The target is a HIT family protein from Chloroflexota, with this sequence: MPTFDYSHAPEGYVCPFCLIVQGKFVPPVISQVDDVVYQDERVTAVIGSHQWPHNPGNTLIFPNQHYENVYTLPPEYGIDIQRVVRWLALAMKEIYRCDGVSTRQHNEPAGNQDVWHYHTHVTPRFHNDNFYHTLATNRILMPPTERSAHAQRLRAALETKTGAPGGTPA

The starting binder is an antibody Fv, numbered sequentially along its heavy (H:) and light (L:) chains, while target residues take no prefix: VH: QVQLQQPGAELVKPGASVKVSCKASGYIRSQYQVYWVKQRPGQGLEWIGRINTFFGVTNYNQKFKGKATLTVDKSSSTAYMQLSSLTSEDSAVYYCAILYTLNNELKDYWGQGTSVTVSS VL: DIVMTQSQKFMSTSVGDRVSVTCKASQNVNADLAWYQQKPGQSPKALIYSASSRFSGVPDRFTGSGSGTDFTLTISNVQSEDLAEYFCQQDNSFPYTFGAGTKLELK

Computed backbone of the complex, before any changes:
């Protein structure tokens, strides 16, 4: 088995998630500062710039440090990321009244990765929503004010679960 | 039009603490990050840490953990850095800074610096 | 911590010259490299982000290049107001460390 010691990122890759962590909301970042749902010392969560009309609220969770994929992510980040995923999923059930939640993490082009920085999607799900059959075709760029409204609702719901703005444990 | 106001100087005794303010004026969105930088006379820049003004989340240079404490008062748009257990090594100019995107342009804003002098 | 090395502490130049300030990271930082200018008695000013992108209002004569571990700030057609100290900073990983600086002086 080959070790995973190469990158799919082009030479000189400017990572949009690293820019978000740095507080630089400039291209290629599409997100705006109000799209940030949660941040702690190791993890950031943002409302996705692209959303699915029948599954609004898709949120991305990523480590603040740059790790390209699951193969390079240090195992200790798993707990930090999963904790935020759990809080987001509970918040989504509260505010979207969804029937379930899906999580997805994509690696390499064949695995549908398109940003070369490890990230988990958390997506509200509804009975008969056909989400996985239309994953590639139903995605839309959500207007900035709509995205920030979703982010605001999620931030508020996270405060009730963590006891602090942005979900920092009390 | 964003401006960061810092006190010009602080004279303190060894072993004491000092709290340096950084007040932002002008148009600022509710979420931004404040960076703190140390510069000893005739020397380079040292990154102390940052604080997110909405979440209150900090990241510190390990060298400054226990030395520097970053806080923010959102209602007054003021960030603070407290330096504790002061020694002569803490005598320096301390800057606060923010990065801010306005009209699709990235801009930086720096305070004028606070000169902290630790003397017996 | 990622160590940022600027091997030249001082560089002498003349108005109109082209100078290059170098910066080397102790490990890969991708393109997460910024350049700052500091004139005597003044606060630092950001020039470059993401290795090669200029901050608003920064003259075209300032160009950044490189990725990974080796980075360069090039000042073409040096002006008298460019006589300052120049620092690189990586912002790939906390702590966001600076280089020790390079002072650009007039011959």

Every structure and outcome here is computed, and none has been checked by experiment.

Problem. The first mutant combines H:V57G/H:T101I/L:Y96F. H:V57 rests against target D40 and E41, H:T101 contacts F25 and hydrogen-bonds to its backbone, and L:Y96 grazes V21 and Q22. What do these changes do together?

Solution. Predicted affinity decreases sharply, so the starting design remains the parent sequence. The glycine hardly reaches the target, the isoleucine meets F25 without a hydrogen bond, and the phenylalanine lies against Q22. Nearby, H:R50 trades its bond to V21 for one to Q39. Removing the valine side chain or the threonine hydroxyl may be costly, but this mutant cannot apportion the blame.

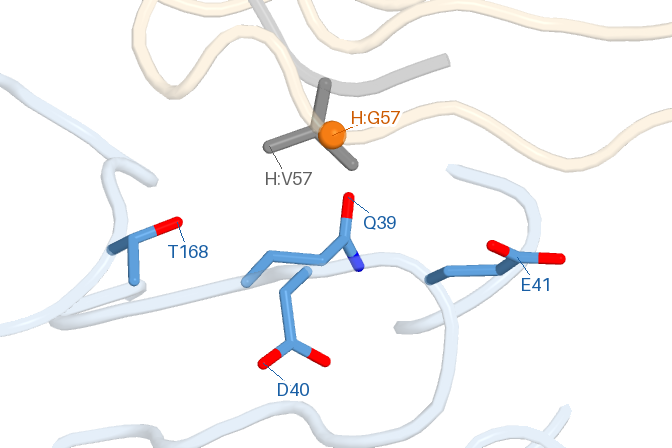
H:V57G beside target Q39, D40 and E41, with the old side chain in gray, the new residue in orange and the target in blue. Throughout, dashed lines are the polar contacts of just the one model drawn; only those that persist from model to model count as bonds in the text.

Problem. H:V57R alone replaces the valine lying against D40 and E41. How does a positive charge fare beside two acids?

Solution. Predicted binding is much weaker, and the valine stays. Arginine contacts Q39 and D40 but forms no salt bridge. The binder shifts, losing hydrogen bonds from H:Y35 and L:D91 to Q22 and from H:N59 to E41. The site probably suits a compact side chain, whatever the neighboring charges suggest.

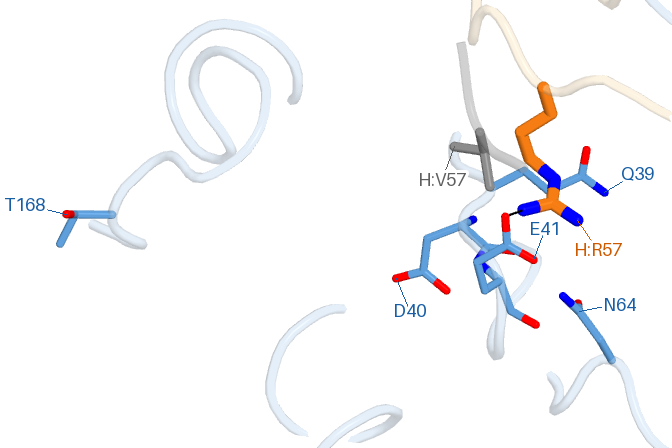
H:V57R with target Q39, D40 and E41.

Problem. In the first light-chain loop, L:N30 only brushes target Y13 and H66. What follows from L:N30R?

Solution. The modelled interface improves, and this mutant becomes the parent sequence. Arginine lies against target H66 and hydrogen-bonds to it, although L:F94 loses its contact with V21. The longer side chain seems to span a gap that asparagine cannot.

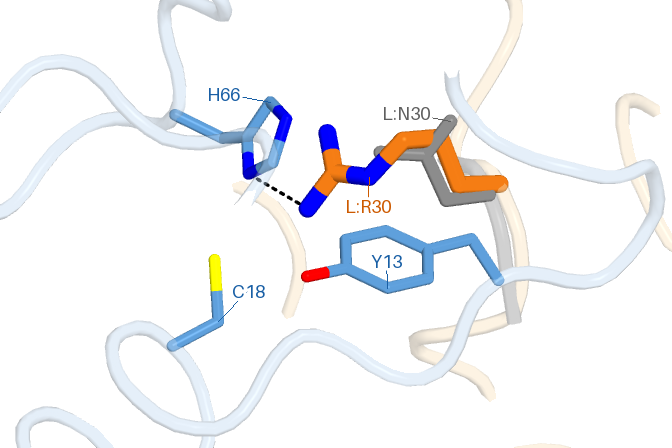
L:N30R with target Y13, C18 and H66.

Problem. H:F54, in the second heavy-chain loop, leans on target R155. What happens when H:F54R brings two arginines together?

Solution. The change is expected to enhance affinity and joins the parent sequence. H:R54 keeps the contact with R155 and adds a salt bridge to D34. That attraction apparently outweighs the repulsion between the neighboring positive charges.

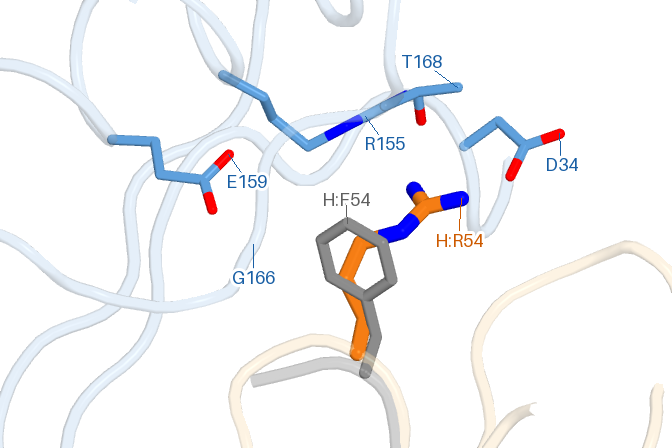
H:F54R with target D34, R155 and E159.

Problem. L:F94, in the third light-chain loop, now has no consistent partner on the target. Does L:F94L matter?

Solution. Predicted binding is essentially unchanged, and phenylalanine is retained. Leucine just grazes Q65, and the hydrogen bond from L:D32 to Q22 disappears without an evident cost. Neither side chain at L:94 appears to contribute much.

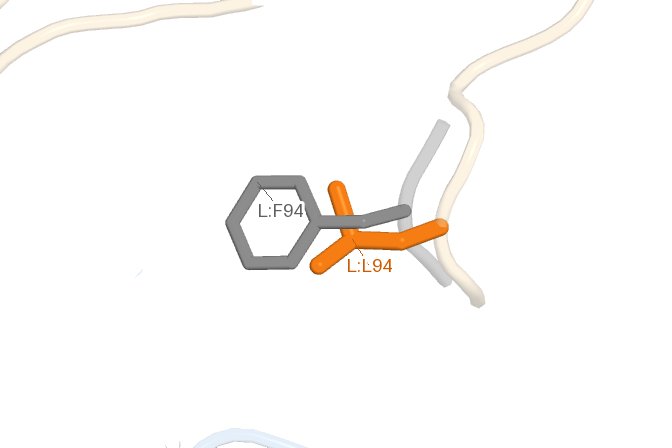
L:F94L, with no target residue near enough to draw.

Problem. In the same loop, L:D91 touches Q22, bonds to it through its own backbone, and forms a salt bridge with K24. What does L:D91K do?

Solution. Predicted affinity decreases steeply, and the change is dropped. The mutant cannot be placed reliably on the target, so its contacts are unknown. A likely cause is that reversing the charge turns attraction to K24 into repulsion.

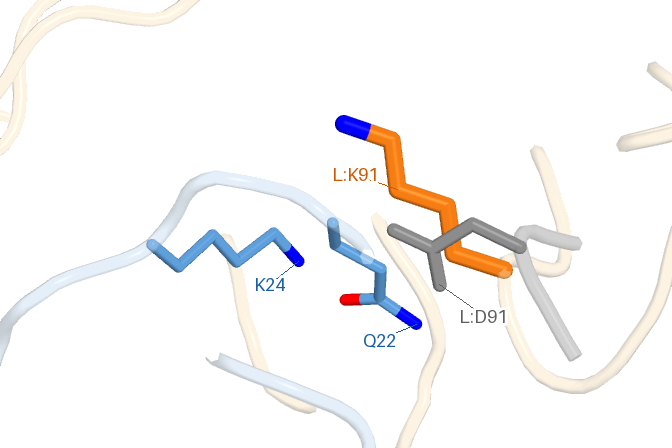
L:D91K with target Q22 and K24.

Problem. L:A31, in the first light-chain loop, lightly touches Y13 and V14. What is the effect of adding a hydroxyl with L:A31S?

Solution. Predicted affinity holds about level, and the parent sequence keeps alanine. Serine does gain a hydrogen bond to the backbone of G12, but this may do little more than replace bonds to water.

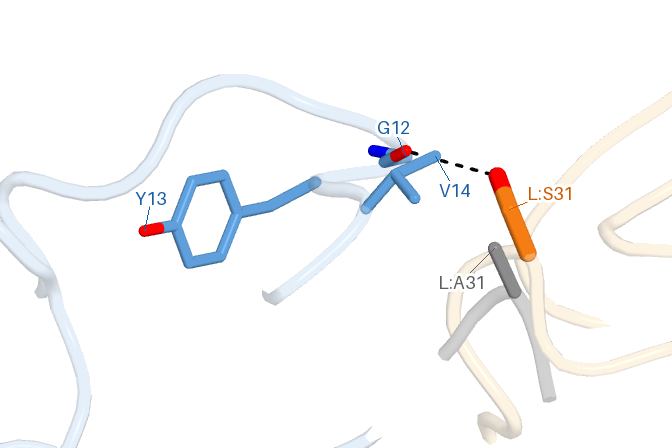
L:A31S with target G12, Y13 and V14.

Problem. H:N104, in the third heavy-chain loop, skims V26 and P27. What if H:N104G removes its side chain?

Solution. The modelled interface is about as good as before, and the change is not kept. Glycine still brushes V26, suggesting that the asparagine side chain adds little.

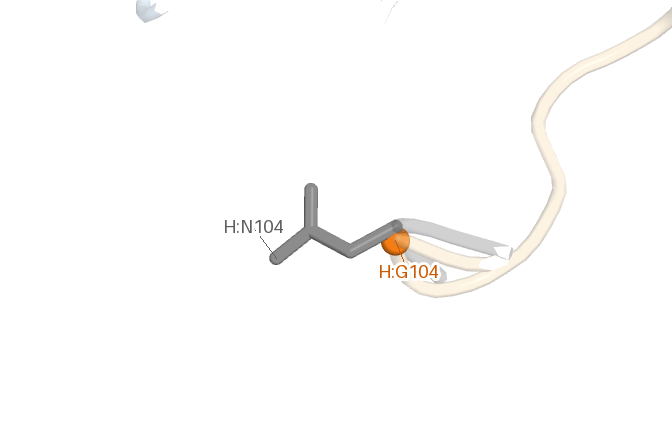
H:N104G, with no target residue within drawing range.

Problem. Consider H:R54H/L:D32F/L:Y96M. H:R54 pairs with D34 and touches R155, L:D32 in the first light-chain loop hydrogen-bonds to Q22, and L:Y96 grazes V21 and Q22. How does this mutant compare with the parent sequence?

Solution. Predicted binding is reduced, so none of the changes is adopted. Histidine stays against R155 but lacks the salt bridge, and methionine finds no lasting contact. L:F32 spreads over V14, C15, C18, L19 and Q22 while giving up the hydrogen bond, and H:N59 loses its bond to E41. The added nonpolar contact perhaps fails to repay the polar losses, though no single change is isolated.

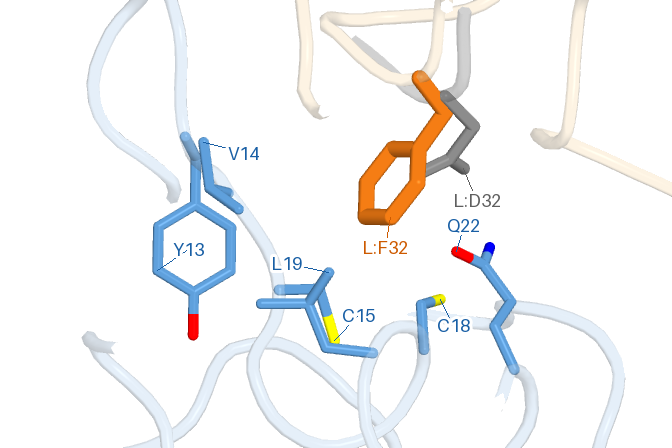
L:D32F with target V14, C15, C18, L19 and Q22.

Problem. H:T58, in the second heavy-chain loop, makes only glancing contact with E41. What comes of introducing a ring with H:T58H?

Solution. There is no appreciable change in predicted binding, and threonine stays. Histidine touches E41 just as faintly, so this position probably lies at the margin of the interface.

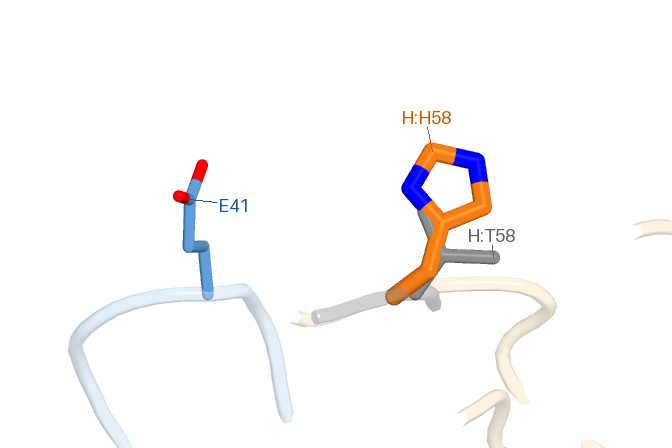
H:T58H with target E41.

Problem. Take H:N52Y/H:F55S/L:D32E. In the second heavy-chain loop, H:N52 hydrogen-bonds to Q39, while H:F55 covers V36 through Q39, R155 and G166. L:D32 bonds to Q22. Where does the balance fall?

Solution. The modelled interface deteriorates, and the parent sequence stands. Tyrosine keeps the Q39 bond and adds one to the V21 backbone, and glutamate preserves the Q22 bond. Serine, however, only grazes P165, while H:Q33 loses its bond to V21. Losing the broad phenylalanine contact is a plausible cause, although the other changes may share responsibility.

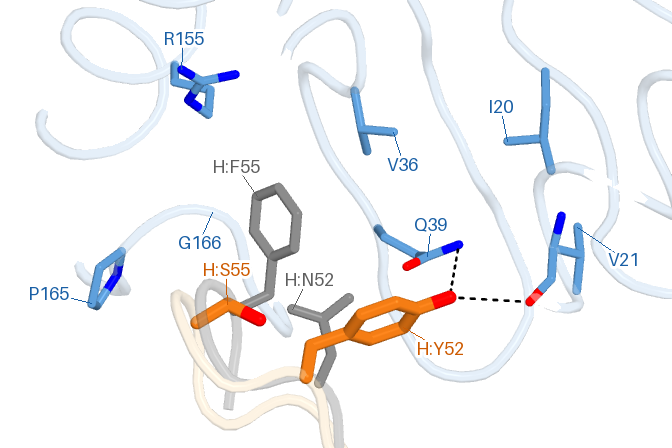
H:F55S and H:N52Y with target V21, V36, Q39, R155 and P165.

Problem. H:F55I/H:N59S/L:D91E alters that same phenylalanine, the asparagine bonded to the E41 backbone, and the aspartate that engages Q22 and K24. What should we expect?

Solution. Predicted binding is roughly unchanged, and the mutant is set aside. Isoleucine touches the phenylalanine's patch only lightly, serine loses the E41 bond, and glutamate preserves the aspartate's interactions. A new salt bridge from H:K65 to E41, or the glutamate itself, may offset the losses. Isoleucine may also retain useful hydrophobic cover at H:55 that serine does not.

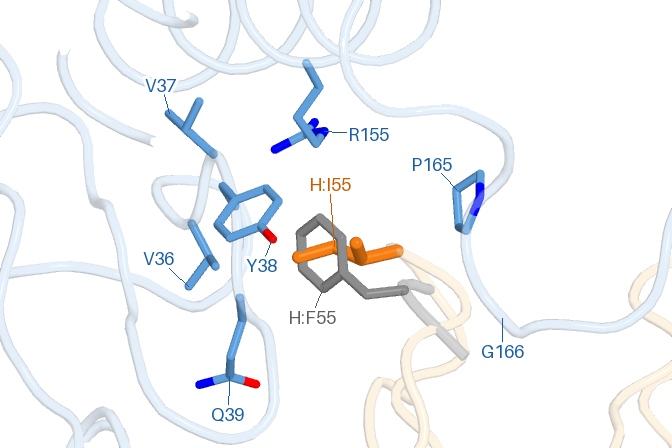
H:F55I with target V36 through Q39 and R155.

Problem. H:S30, in the first heavy-chain loop, brushes V33 and D34. How does H:S30N fare?

Solution. Predicted affinity stays about the same, and serine remains. Asparagine has no stable contact with the target. Its neighbor H:R29 picks up a salt bridge to D34, and the contacts do not explain why this brings no benefit.

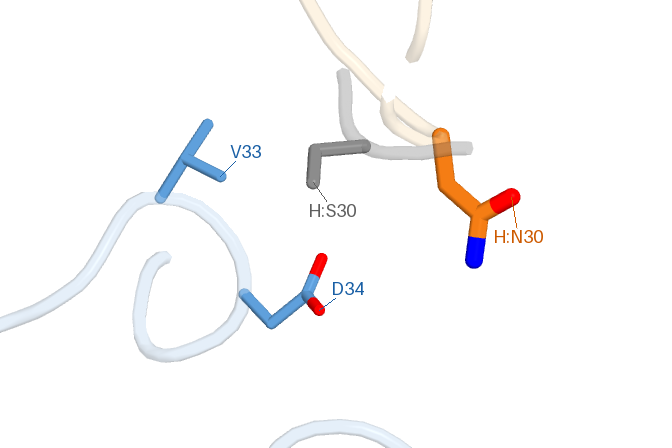
H:S30N with target V33 and D34.

Problem. Now try H:R50S/H:T101V/L:D91W. H:R50 and H:T101 hydrogen-bond to the backbones of V21 and F25 respectively, and L:D91 holds Q22 and K24. What does this less charged combination do?

Solution. It is expected to reduce affinity and is discarded. The binder shifts, leaving serine barely at Q22 and valine barely at target Q32. Tryptophan lies on K24 and V26 but cannot form a salt bridge. The links from H:N52 to Q39 and H:R54 to D34 also break, although H:R29 and H:S30 gain polar contacts. The replaced residues probably help to position the binder, but their separate roles are unresolved.

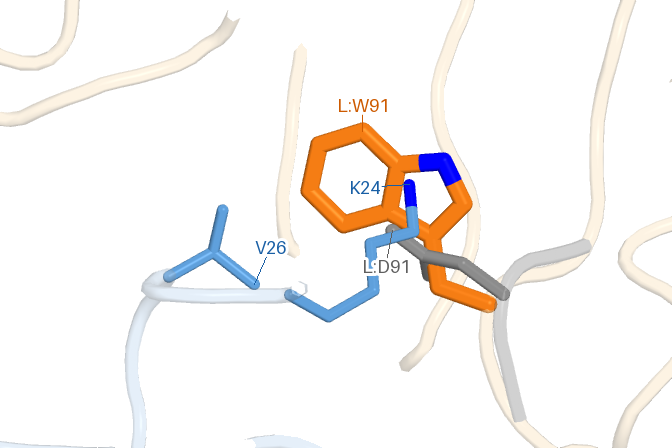
L:D91W with target K24 and V26, the parent binder superimposed on the mutant's pose.

Problem. H:S30T/L:A31S/L:D91E revisits the serine near V33 and D34, the alanine near Y13 and V14, and the aspartate at Q22 and K24. What do three conservative changes add up to?

Solution. Predicted binding is stronger, and all three enter the parent sequence. Threonine grazes V33, serine grazes G12 through V14, and glutamate keeps the Q22 bond and K24 salt bridge. H:Q33 loses its bond to V21, and H:V57 its contact with E41. These contacts do not explain the gain. Glutamate's extra reach might help, but it is never tested alone, and its earlier combination is neutral, as is L:A31S by itself.

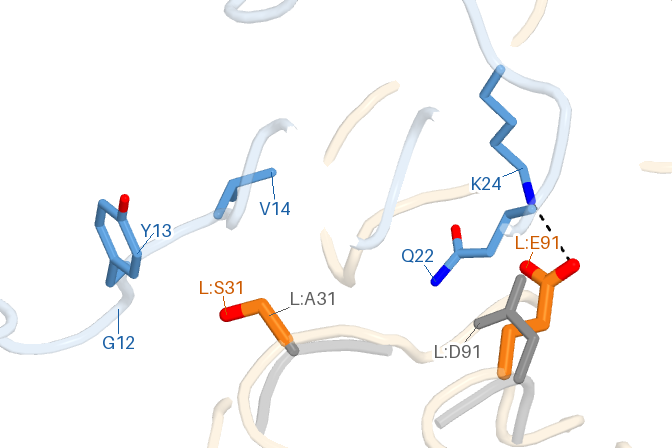
L:D91E and L:A31S with target G12, Y13, V14, Q22 and K24.

The best design overall carries H:S30T/H:F54R/L:N30R/L:A31S/L:D91E. Its interface is modelled with confidence, and its predicted binding is greatly improved over the start: VH: QVQLQQPGAELVKPGASVKVSCKASGYIRTQYQVYWVKQRPGQGLEWIGRINTRFGVTNYNQKFKGKATLTVDKSSSTAYMQLSSLTSEDSAVYYCAILYTLNNELKDYWGQGTSVTVSS VL: DIVMTQSQKFMSTSVGDRVSVTCKASQNVRSDLAWYQQKPGQSPKALIYSASSRFSGVPDRFTGSGSGTDFTLTISNVQSEDLAEYFCQQENSFPYTFGAGTKLELK

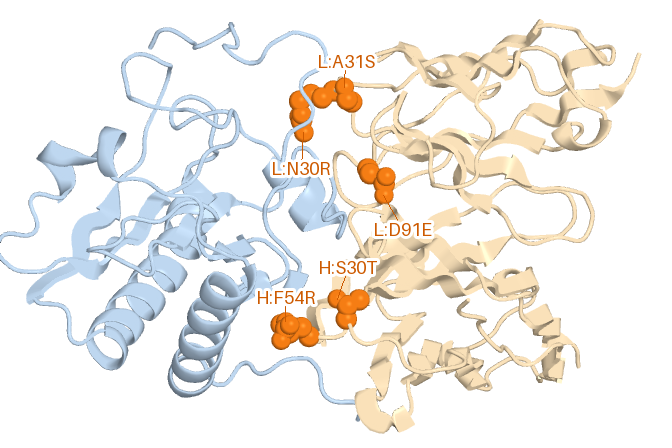
The final complex, with the target in pale blue, the binder in pale orange and the side chains that differ from the start as orange spheres.

What, then, does this target want from a binder? The predictions favor an acid at L:91, either aspartate or glutamate, that pairs with target K24 while its backbone bonds to Q22. Around it, L:D32 also bonds to Q22, H:R50 and H:T101 bond to the backbones of V21 and F25, and H:L106 and L:Y49 cover K24 and V26. Along the target stretch from V36 to D40, the favored arrangement is a hydrophobic side chain such as phenylalanine at H:55, a compact valine at H:57 and a hydrogen-bonding partner for Q39 at H:52. The two gains traceable to single changes are both arginines, at L:30 reaching target H66 and at H:54 reaching D34.

The predictions argue most clearly against lysine at L:91 and arginine at H:57. With less certainty about the individual changes, they also disfavor combinations that shrink H:55 or H:57 to a tiny residue, remove the H:T101 hydroxyl, or give up the salt bridges at H:54 or L:91. Single changes at lightly touching positions, such as H:58, H:104 and L:94, make little predicted difference.